# Redesigning a nanobody against Thiamine S protein

The target was Thiamine S protein from Clostridia: MPKIELRGFADLYKIFRERNWSYPHRMEVNEGCTLRELLDLIQLDINEVEAILVNGKAQALDYKIRDCDRIALIPPGTPGPYRVLLGLLKTRSSQDN

The starting nanobody, numbered sequentially along its chain: QVQLQESGGGLVQPGGSLRLSCAASGRLSDDYIVSWFRQAPGKEREFVAVASWALDRTFYADSVQGRFTVSRDDAKNTVYLQMNSLKPEDTAVYYCAIIDFSSYHWEPDYWGQGTQVTVSS

Backbone model:
């Protein structure tokens, strides 16, 4: 079973505190678990997350989680400089393929 | 809880280099997002650089890309901004700022007092 690290930024950090989770939160998921299924497992509405970074790279909800993945949940409303840092905005020459 | 103090500013000729320091009074967590901003007289504060060691990502404003580098020294609880190939347009008060992961907002939780950089021939 894949073992992952989960982080939540800004307002999403709140759920870690409310649930008495460590930061980062370490958990196991079933083989073949997608990011969409992870959000369901941790009971997060898709509208509470704007982007998900895996090992520093934005991934789609159908991404299949791998062992030792580092996953960061990014809420809506992330300010401009941090959006670029997090890979949420494309520059004129996008390199996030 | 964490106090920040910038230093290393001064007067330098165009093409010169300076290294700014941002000393923290406490531990610099890898989960902090560390930013550098600058403010020229009569202008709005503008983004310079931002780094996350937990995400292993750093990003720079277009105007400083390739000339400025962010780094840190964990033993000294200090973040650095290395500024090379300085131009008169880089003249400003430079601020460091930190977002703590315990913050529920993207607003910096800690700011330094600023250090003046003047690039003039």
């Amino acid at each position: 079973m894949p073992k992952i690290e989960l982080r939540g930024f800004a307002d999403l950090y709140k759920i870690f505190r409310e649930r008495n989770w460590s930061y980062p939160h370490r958990m196991e998921v079933n083989e073949g678990c997608t990011l969409r299924e992870l959000l369901d497992l941790i009971q997060l509405d898709i509208n509470e997350v704007e982007a998900i970074l895996v090992n520093g790279k934005a991934q789609a909800l159908d991404y299949k989680i791998r062992d030792c993945d580092r996953i960061a949940l990014i809420p809506p409303g992330t300010p401009g400089p941090y959006r670029v840092l997090l890979g949420l905005l494309k520059t004129r020459s996008s390199q996030d393929n | 809880q964490v106090q920040l103090q910038e230093s290393g500013g001064g007067l330098v000729q165009p093409g010169g280099s300076l290294r700014l320091s941002c000393a923290a009074s406490g531990r610099l967590s890898d989960d902090y997002i560390v930013s550098w901003f600058r403010q020229a007289p009569g202008k709005e504060r503008e983004f310079v650089a931002v780094a996350s060691w937990a995400l292993d990502r750093t990003f720079y404003a277009d105007s400083v890309q390739g000339r400025f580098t962010v780094s840190r020294d964990d033993a000294k609880n200090t973040v650095y901004l290395q500024m090379n190939s300085l131009k008169p347009e880089d003249t400003a008060v430079y601020y460091c700022a930190i977002i703590d992961f315990s913050s529920y907002h993207w607003e910096p939780d800690y700011w330094g007092q600023g250090t003046q950089v003047t690039v003039s021939s």

Every structure and binding outcome here was computed, and none was measured.

Round 1. The p.Val50Ala/p.Ser52Asn/p.Leu55Phe/p.Ser102Gly variant was predicted to perform worse than the starting nanobody. The first three swaps lay in CDR2 and the last in CDR3. Neither design could be placed confidently on the target, so no contacts explained the drop, and the start remained the working design.

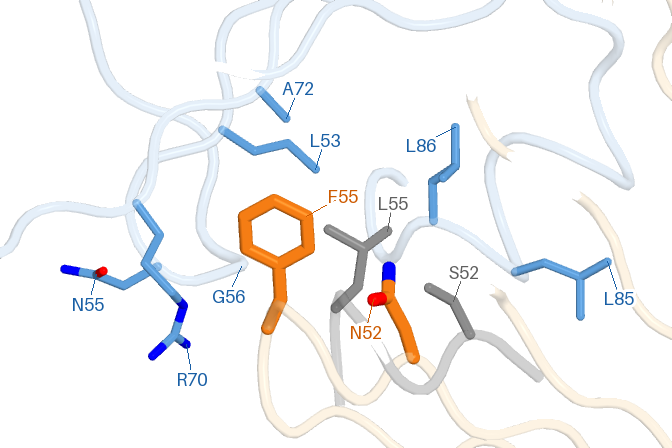
The p.Leu55Phe and p.Ser52Asn swaps, with old side chains in gray, new ones in orange and target residues, including Arg70, Leu85 and Leu86, in blue. In every panel, a dashed line is a polar contact in that particular model; some don't hold up in repeat predictions, and the text doesn't count them.

Round 2. With the working design as the baseline, p.Asp31Asn/p.Tyr104Asn lowered predicted affinity. The pair removed a negative charge from CDR1 and an aromatic ring from CDR3. The pose stayed uncertain, leaving no way to tell which loss mattered.

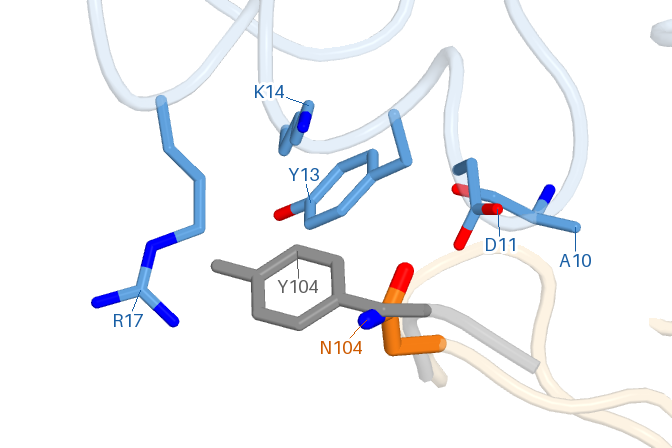
The p.Tyr104Asn swap with target Asp11, Tyr13, Lys14 and Arg17.

Round 3. With p.Leu55Glu/p.Tyr104Trp, the binder was predicted to rank below the working design. A hydrophobic CDR2 residue became acidic and the CDR3 ring grew larger, but again there was no reliable pose to interpret.

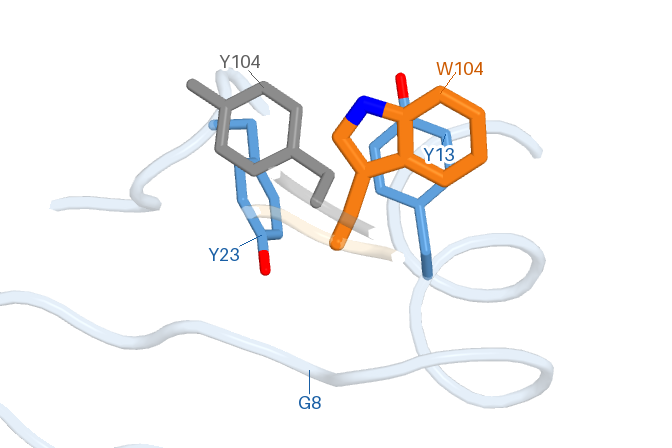
The p.Tyr104Trp swap with target Gly8, Tyr13 and Tyr23, the old binder overlaid on the new pose.

Round 4. For p.Asp31Glu/p.Thr58Leu, the computed outcome was positive for binding. A confident pose emerged, in which CDR1's Glu31 formed a salt bridge with Arg7 on a target strand and packed against that arginine and target Tyr23. Leu58, in CDR2, only grazed target Leu85. The charge pairing made Glu31 a plausible contributor, though neither swap was tested alone. This became the working design.

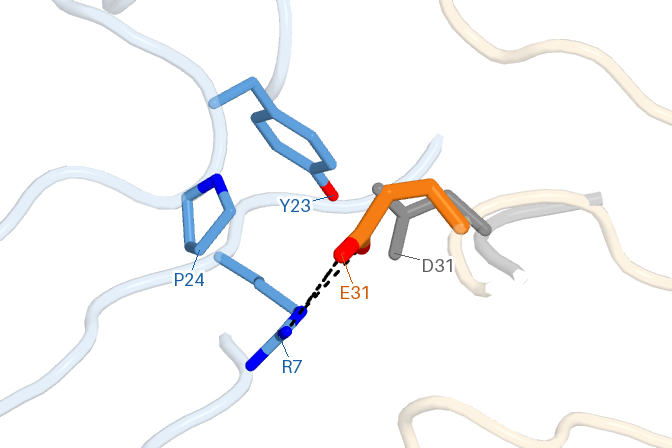
The p.Asp31Glu swap with target Arg7, Tyr23 and Pro24.

Round 5. The modelled interaction of the p.Ala54Tyr variant lost strength against the working design. In CDR2, Ala54 had made a backbone hydrogen bond to target Arg70, whereas Tyr54 only packed against it. Binder Leu55 moved from target Phe9 to Leu86, binder Arg57 lost its hydrogen bond to the target Gly56 backbone, and binder Phe59 left target Leu85. In this setting, the ring seemed to unsettle the loop around it.

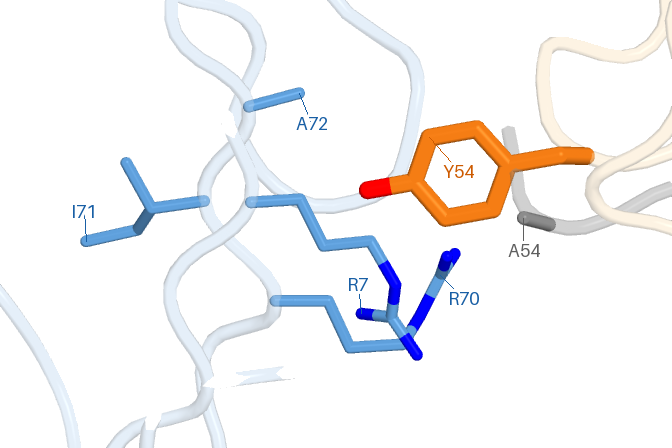
The p.Ala54Tyr swap with target Arg7, Arg70, Ile71 and Ala72.

Round 6. The p.His105Gly variant was predicted to perform better than the working design. This CDR3 position only brushed target Ala10 before and after, so the contacts did not explain the gain. Glycine's flexibility may have helped the loop settle. The swap joined the working design.

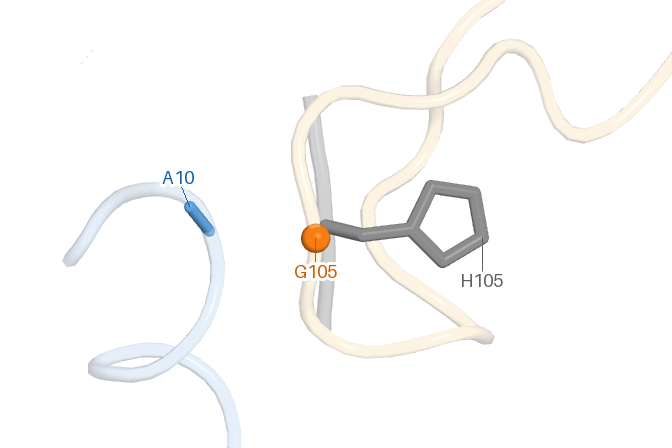
The p.His105Gly swap with target Ala10.

Round 7. Relative to the working design, p.Phe101Val sharply lowered predicted affinity. Phe101, in CDR3, had rested against target Phe9, Ala10 and Tyr13. Valine kept Tyr13 and picked up Tyr23 but lost Phe9 and Ala10, while binder Ser102 came against Tyr13. A short, branched side chain probably could not cover this aromatic patch as the ring had.

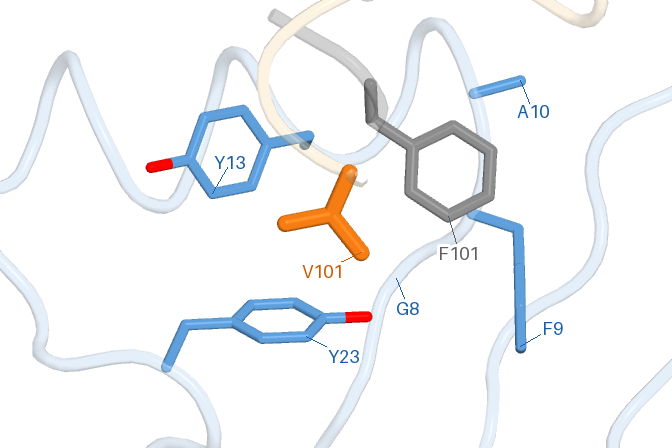
The p.Phe101Val swap with target Phe9, Ala10, Tyr13 and Tyr23.

Round 8. With p.Ala54Tyr/p.Phe59Val, the binder was expected to rank far below the working design. Tyr54 packed against target Arg7 and Phe9 but lacked alanine's backbone bond to Arg70. Further along CDR2, Phe59 had covered Pro81 and Val84 on a target helix, and valine shifted to Val84 and Leu85. Binder Ser52 and Ser102 gained contact with Leu85 and Tyr13, respectively, but binder Glu31 lost Tyr23, Leu55 lost Phe9 and Arg57 lost Leu86. Such scattered changes suggested a poorer overall fit.

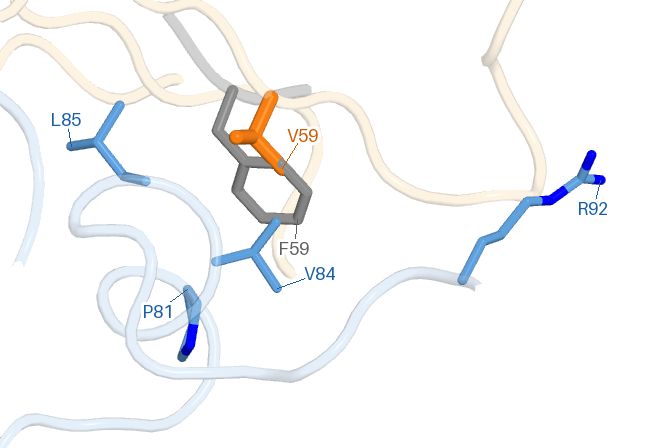
The p.Phe59Val swap with target Pro81, Val84 and Leu85.

Round 9. For p.Val50Ile/p.Arg57Leu, the computed outcome was strongly negative for binding. In CDR2, Val50 had packed against target Tyr82 and Leu85, while Arg57 lay along Leu85 and Leu86 and hydrogen-bonded to the Gly56 backbone. The variant had no dependable pose. Isoleucine may have crowded the helix, or the loss may have come from leucine's lack of a side-chain hydrogen-bond donor.

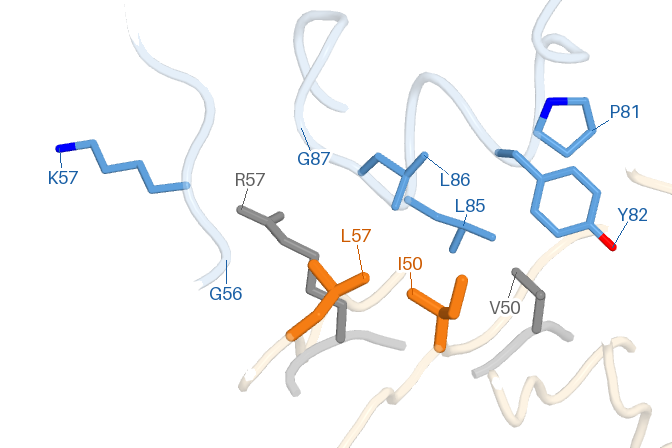
The p.Arg57Leu and p.Val50Ile swaps with target Gly56, Tyr82, Leu85 and Leu86.

Round 10. The modelled interaction of p.Val50Ala/p.Phe59Tyr/p.Phe101Leu/p.Tyr104Val was much weaker than the working design's, and its pose was uncertain. Binder Val50 and Phe59 had gripped the target helix carrying Leu85, and Phe101 had covered the Phe9 patch. Binder Tyr104 had packed against target Tyr13, Lys14 and Arg17, with a backbone-to-backbone hydrogen bond to Asp11. Three of these side chains shrank, plausibly leaving gaps, but no single swap could be blamed.

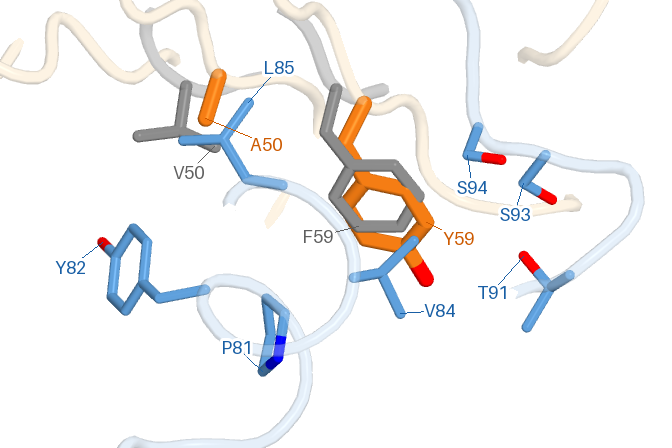
The p.Phe59Tyr and p.Val50Ala swaps with target Pro81, Tyr82, Val84 and Leu85.

Round 11. The p.Phe59Leu variant was predicted to perform far worse than the working design. Like valine before it, leucine touched target Val84 and Leu85 in place of Pro81 and Val84. Aromatic rings pack well against proline, and this version of the binder may have relied on that contact.

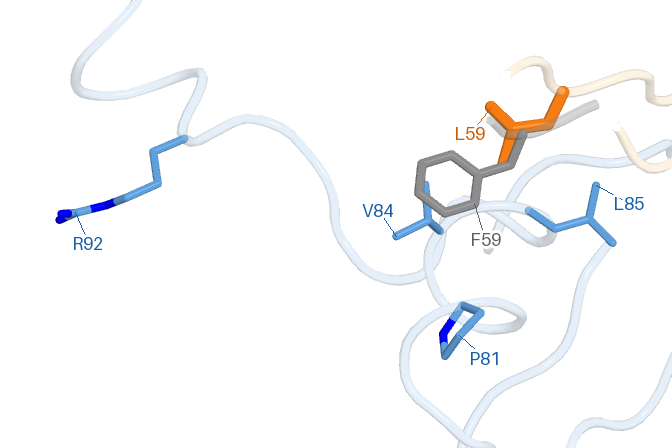
The p.Phe59Leu swap with target Pro81, Val84 and Leu85.

Round 12. Against the working design, p.Glu31Asp/p.Ala51Ser greatly reduced predicted affinity. The shorter Asp31 kept the salt bridge to target Arg7 but lost the packing against Arg7 and Tyr23. CDR2 position 51 made only glancing contact with target Leu85 either way. In CDR3, a backbone bond to target Asp11 now came from Gly105 instead of Tyr104. These modest shifts did not readily explain so large a fall.

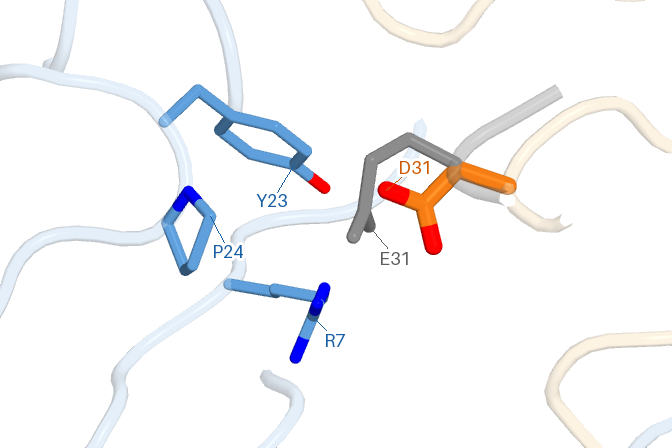
The p.Glu31Asp swap with target Arg7, Tyr23 and Pro24.

Round 13. With p.Ala54Ser/p.Arg57Tyr, the binder was predicted to rank far below the working design. It could not be placed with confidence, putting the CDR2 hydrogen bonds to target Arg70 and Gly56 in doubt. As in round 9, removing binder Arg57 accompanied a large loss, hinting that its long, flexible donor side chain mattered, though both rounds included another swap.

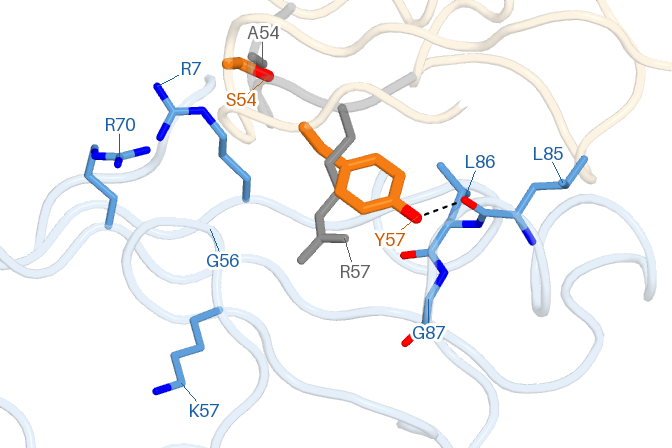
The p.Arg57Tyr and p.Ala54Ser swaps with target Gly56, Arg70, Leu85 and Leu86.

Round 14. For p.Tyr104Arg, the computed outcome was strongly negative for binding, and no reliable pose remained. Tyrosine had laid its ring against target Tyr13, Lys14 and Arg17, so arginine would have brought positive charge to an already positive stretch of helix. Since asparagine, tryptophan and valine had also appeared here in lower-ranked variants, tyrosine's particular shape probably mattered too.

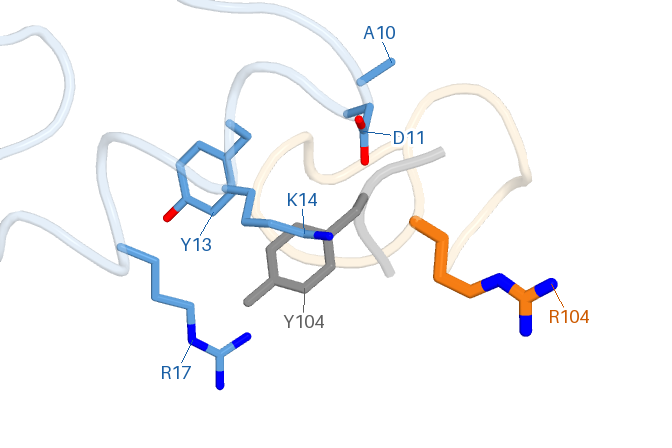
The p.Tyr104Arg swap with target Tyr13, Lys14 and Arg17, the variant overlaid on the earlier design's pose.

Round 15. The modelled interaction of p.Ile33Leu/p.Phe59Leu lost much of the working design's strength. CDR1's Ile33 had packed against target Tyr82 and Leu85, and Phe59 against Pro81 and Val84, but the variant's placement was uncertain. Leu59 had already fared badly alone, so the effect of Leu33 remained unclear.

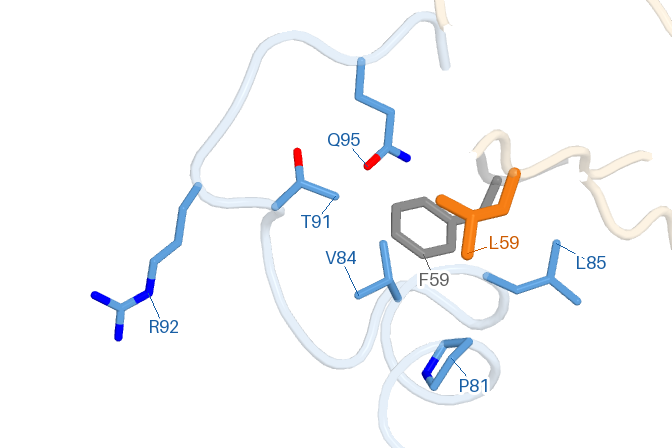
The p.Phe59Leu swap with target Pro81, Val84 and Leu85.

Round 16. The p.Glu31Asp/p.Tyr32His/p.Ala54Tyr/p.Phe59Val variant was predicted to perform far better than the working design, and replaced it. Tyr54 now packed against target Arg7, Phe9, Arg70 and Ala72 while keeping the backbone bond to Arg70 that it had lacked in rounds 5 and 8. Asp31 preserved both the Arg7 salt bridge and the packing against Arg7 and Tyr23. Val59 again traded target Pro81 for Leu85, so a ring at this position was not essential. Binder Ser52 gained Leu85, Leu55 moved from Phe9 to Leu85 and Leu86, and Arg57 gave up Leu86. Position 32 made no lasting target contact as either residue. Only the two CDR1 swaps separated this variant from round 8, suggesting that together they let the altered CDR2 seat better, although neither was isolated.

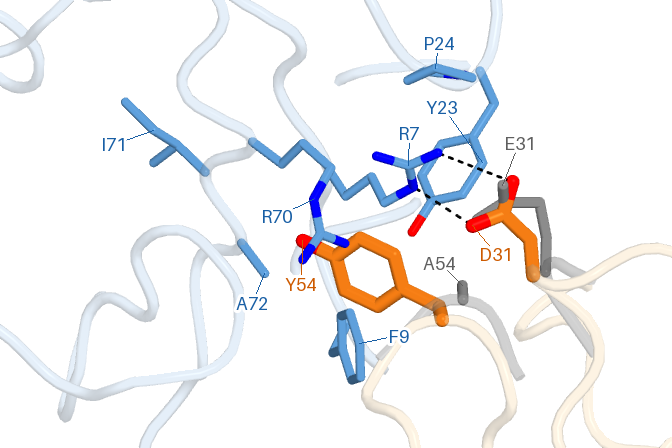
The p.Glu31Asp and p.Ala54Tyr swaps with target Arg7, Phe9, Tyr23, Arg70 and Ala72.

The round 16 design was the best overall, with a confident modelled interface and far better predicted binding than the start. With position 31 back to aspartate, it carried p.Tyr32His/p.Ala54Tyr/p.Thr58Leu/p.Phe59Val/p.His105Gly.

Its sequence was: QVQLQESGGGLVQPGGSLRLSCAASGRLSDDHIVSWFRQAPGKEREFVAVASWYLDRLVYADSVQGRFTVSRDDAKNTVYLQMNSLKPEDTAVYYCAIIDFSSYGWEPDYWGQGTQVTVSS

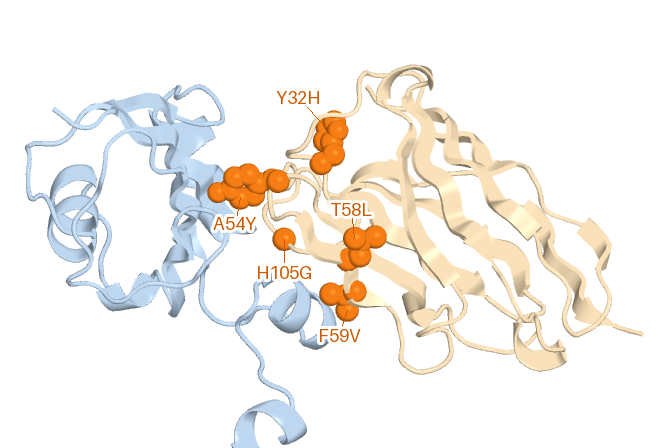
The final complex, with the target in pale blue, the binder in pale orange and side chains that differ from the start as orange spheres.

The predictions favored hydrophobic cover for the target helix running from Pro81 to Leu86. Binder Ile33, Val50, Leu55 and Val59 gathered around Leu85, with framework Phe47 on Pro81 and Ile99 on Tyr82. Around target Phe9 and Tyr13 they favored aromatics: Phe101 over both, Tyr104 reaching Lys14 and Arg17, and Trp106 spanning from Phe9 to Tyr82 and Leu86. Polar anchors came from an acid at binder position 31 facing target Arg7, binder Arg57 bonding to the Gly56 and Leu85 backbones, and backbone bonds from positions 54 and 104 to Arg70 and Asp11. The predictions argued against shrinking Phe101, putting a positive charge at 104, using leucine at 59 and, less certainly, replacing Arg57. Tyr54 and Val59 were favored only alongside Asp31 and His32, so those four residues are best carried together.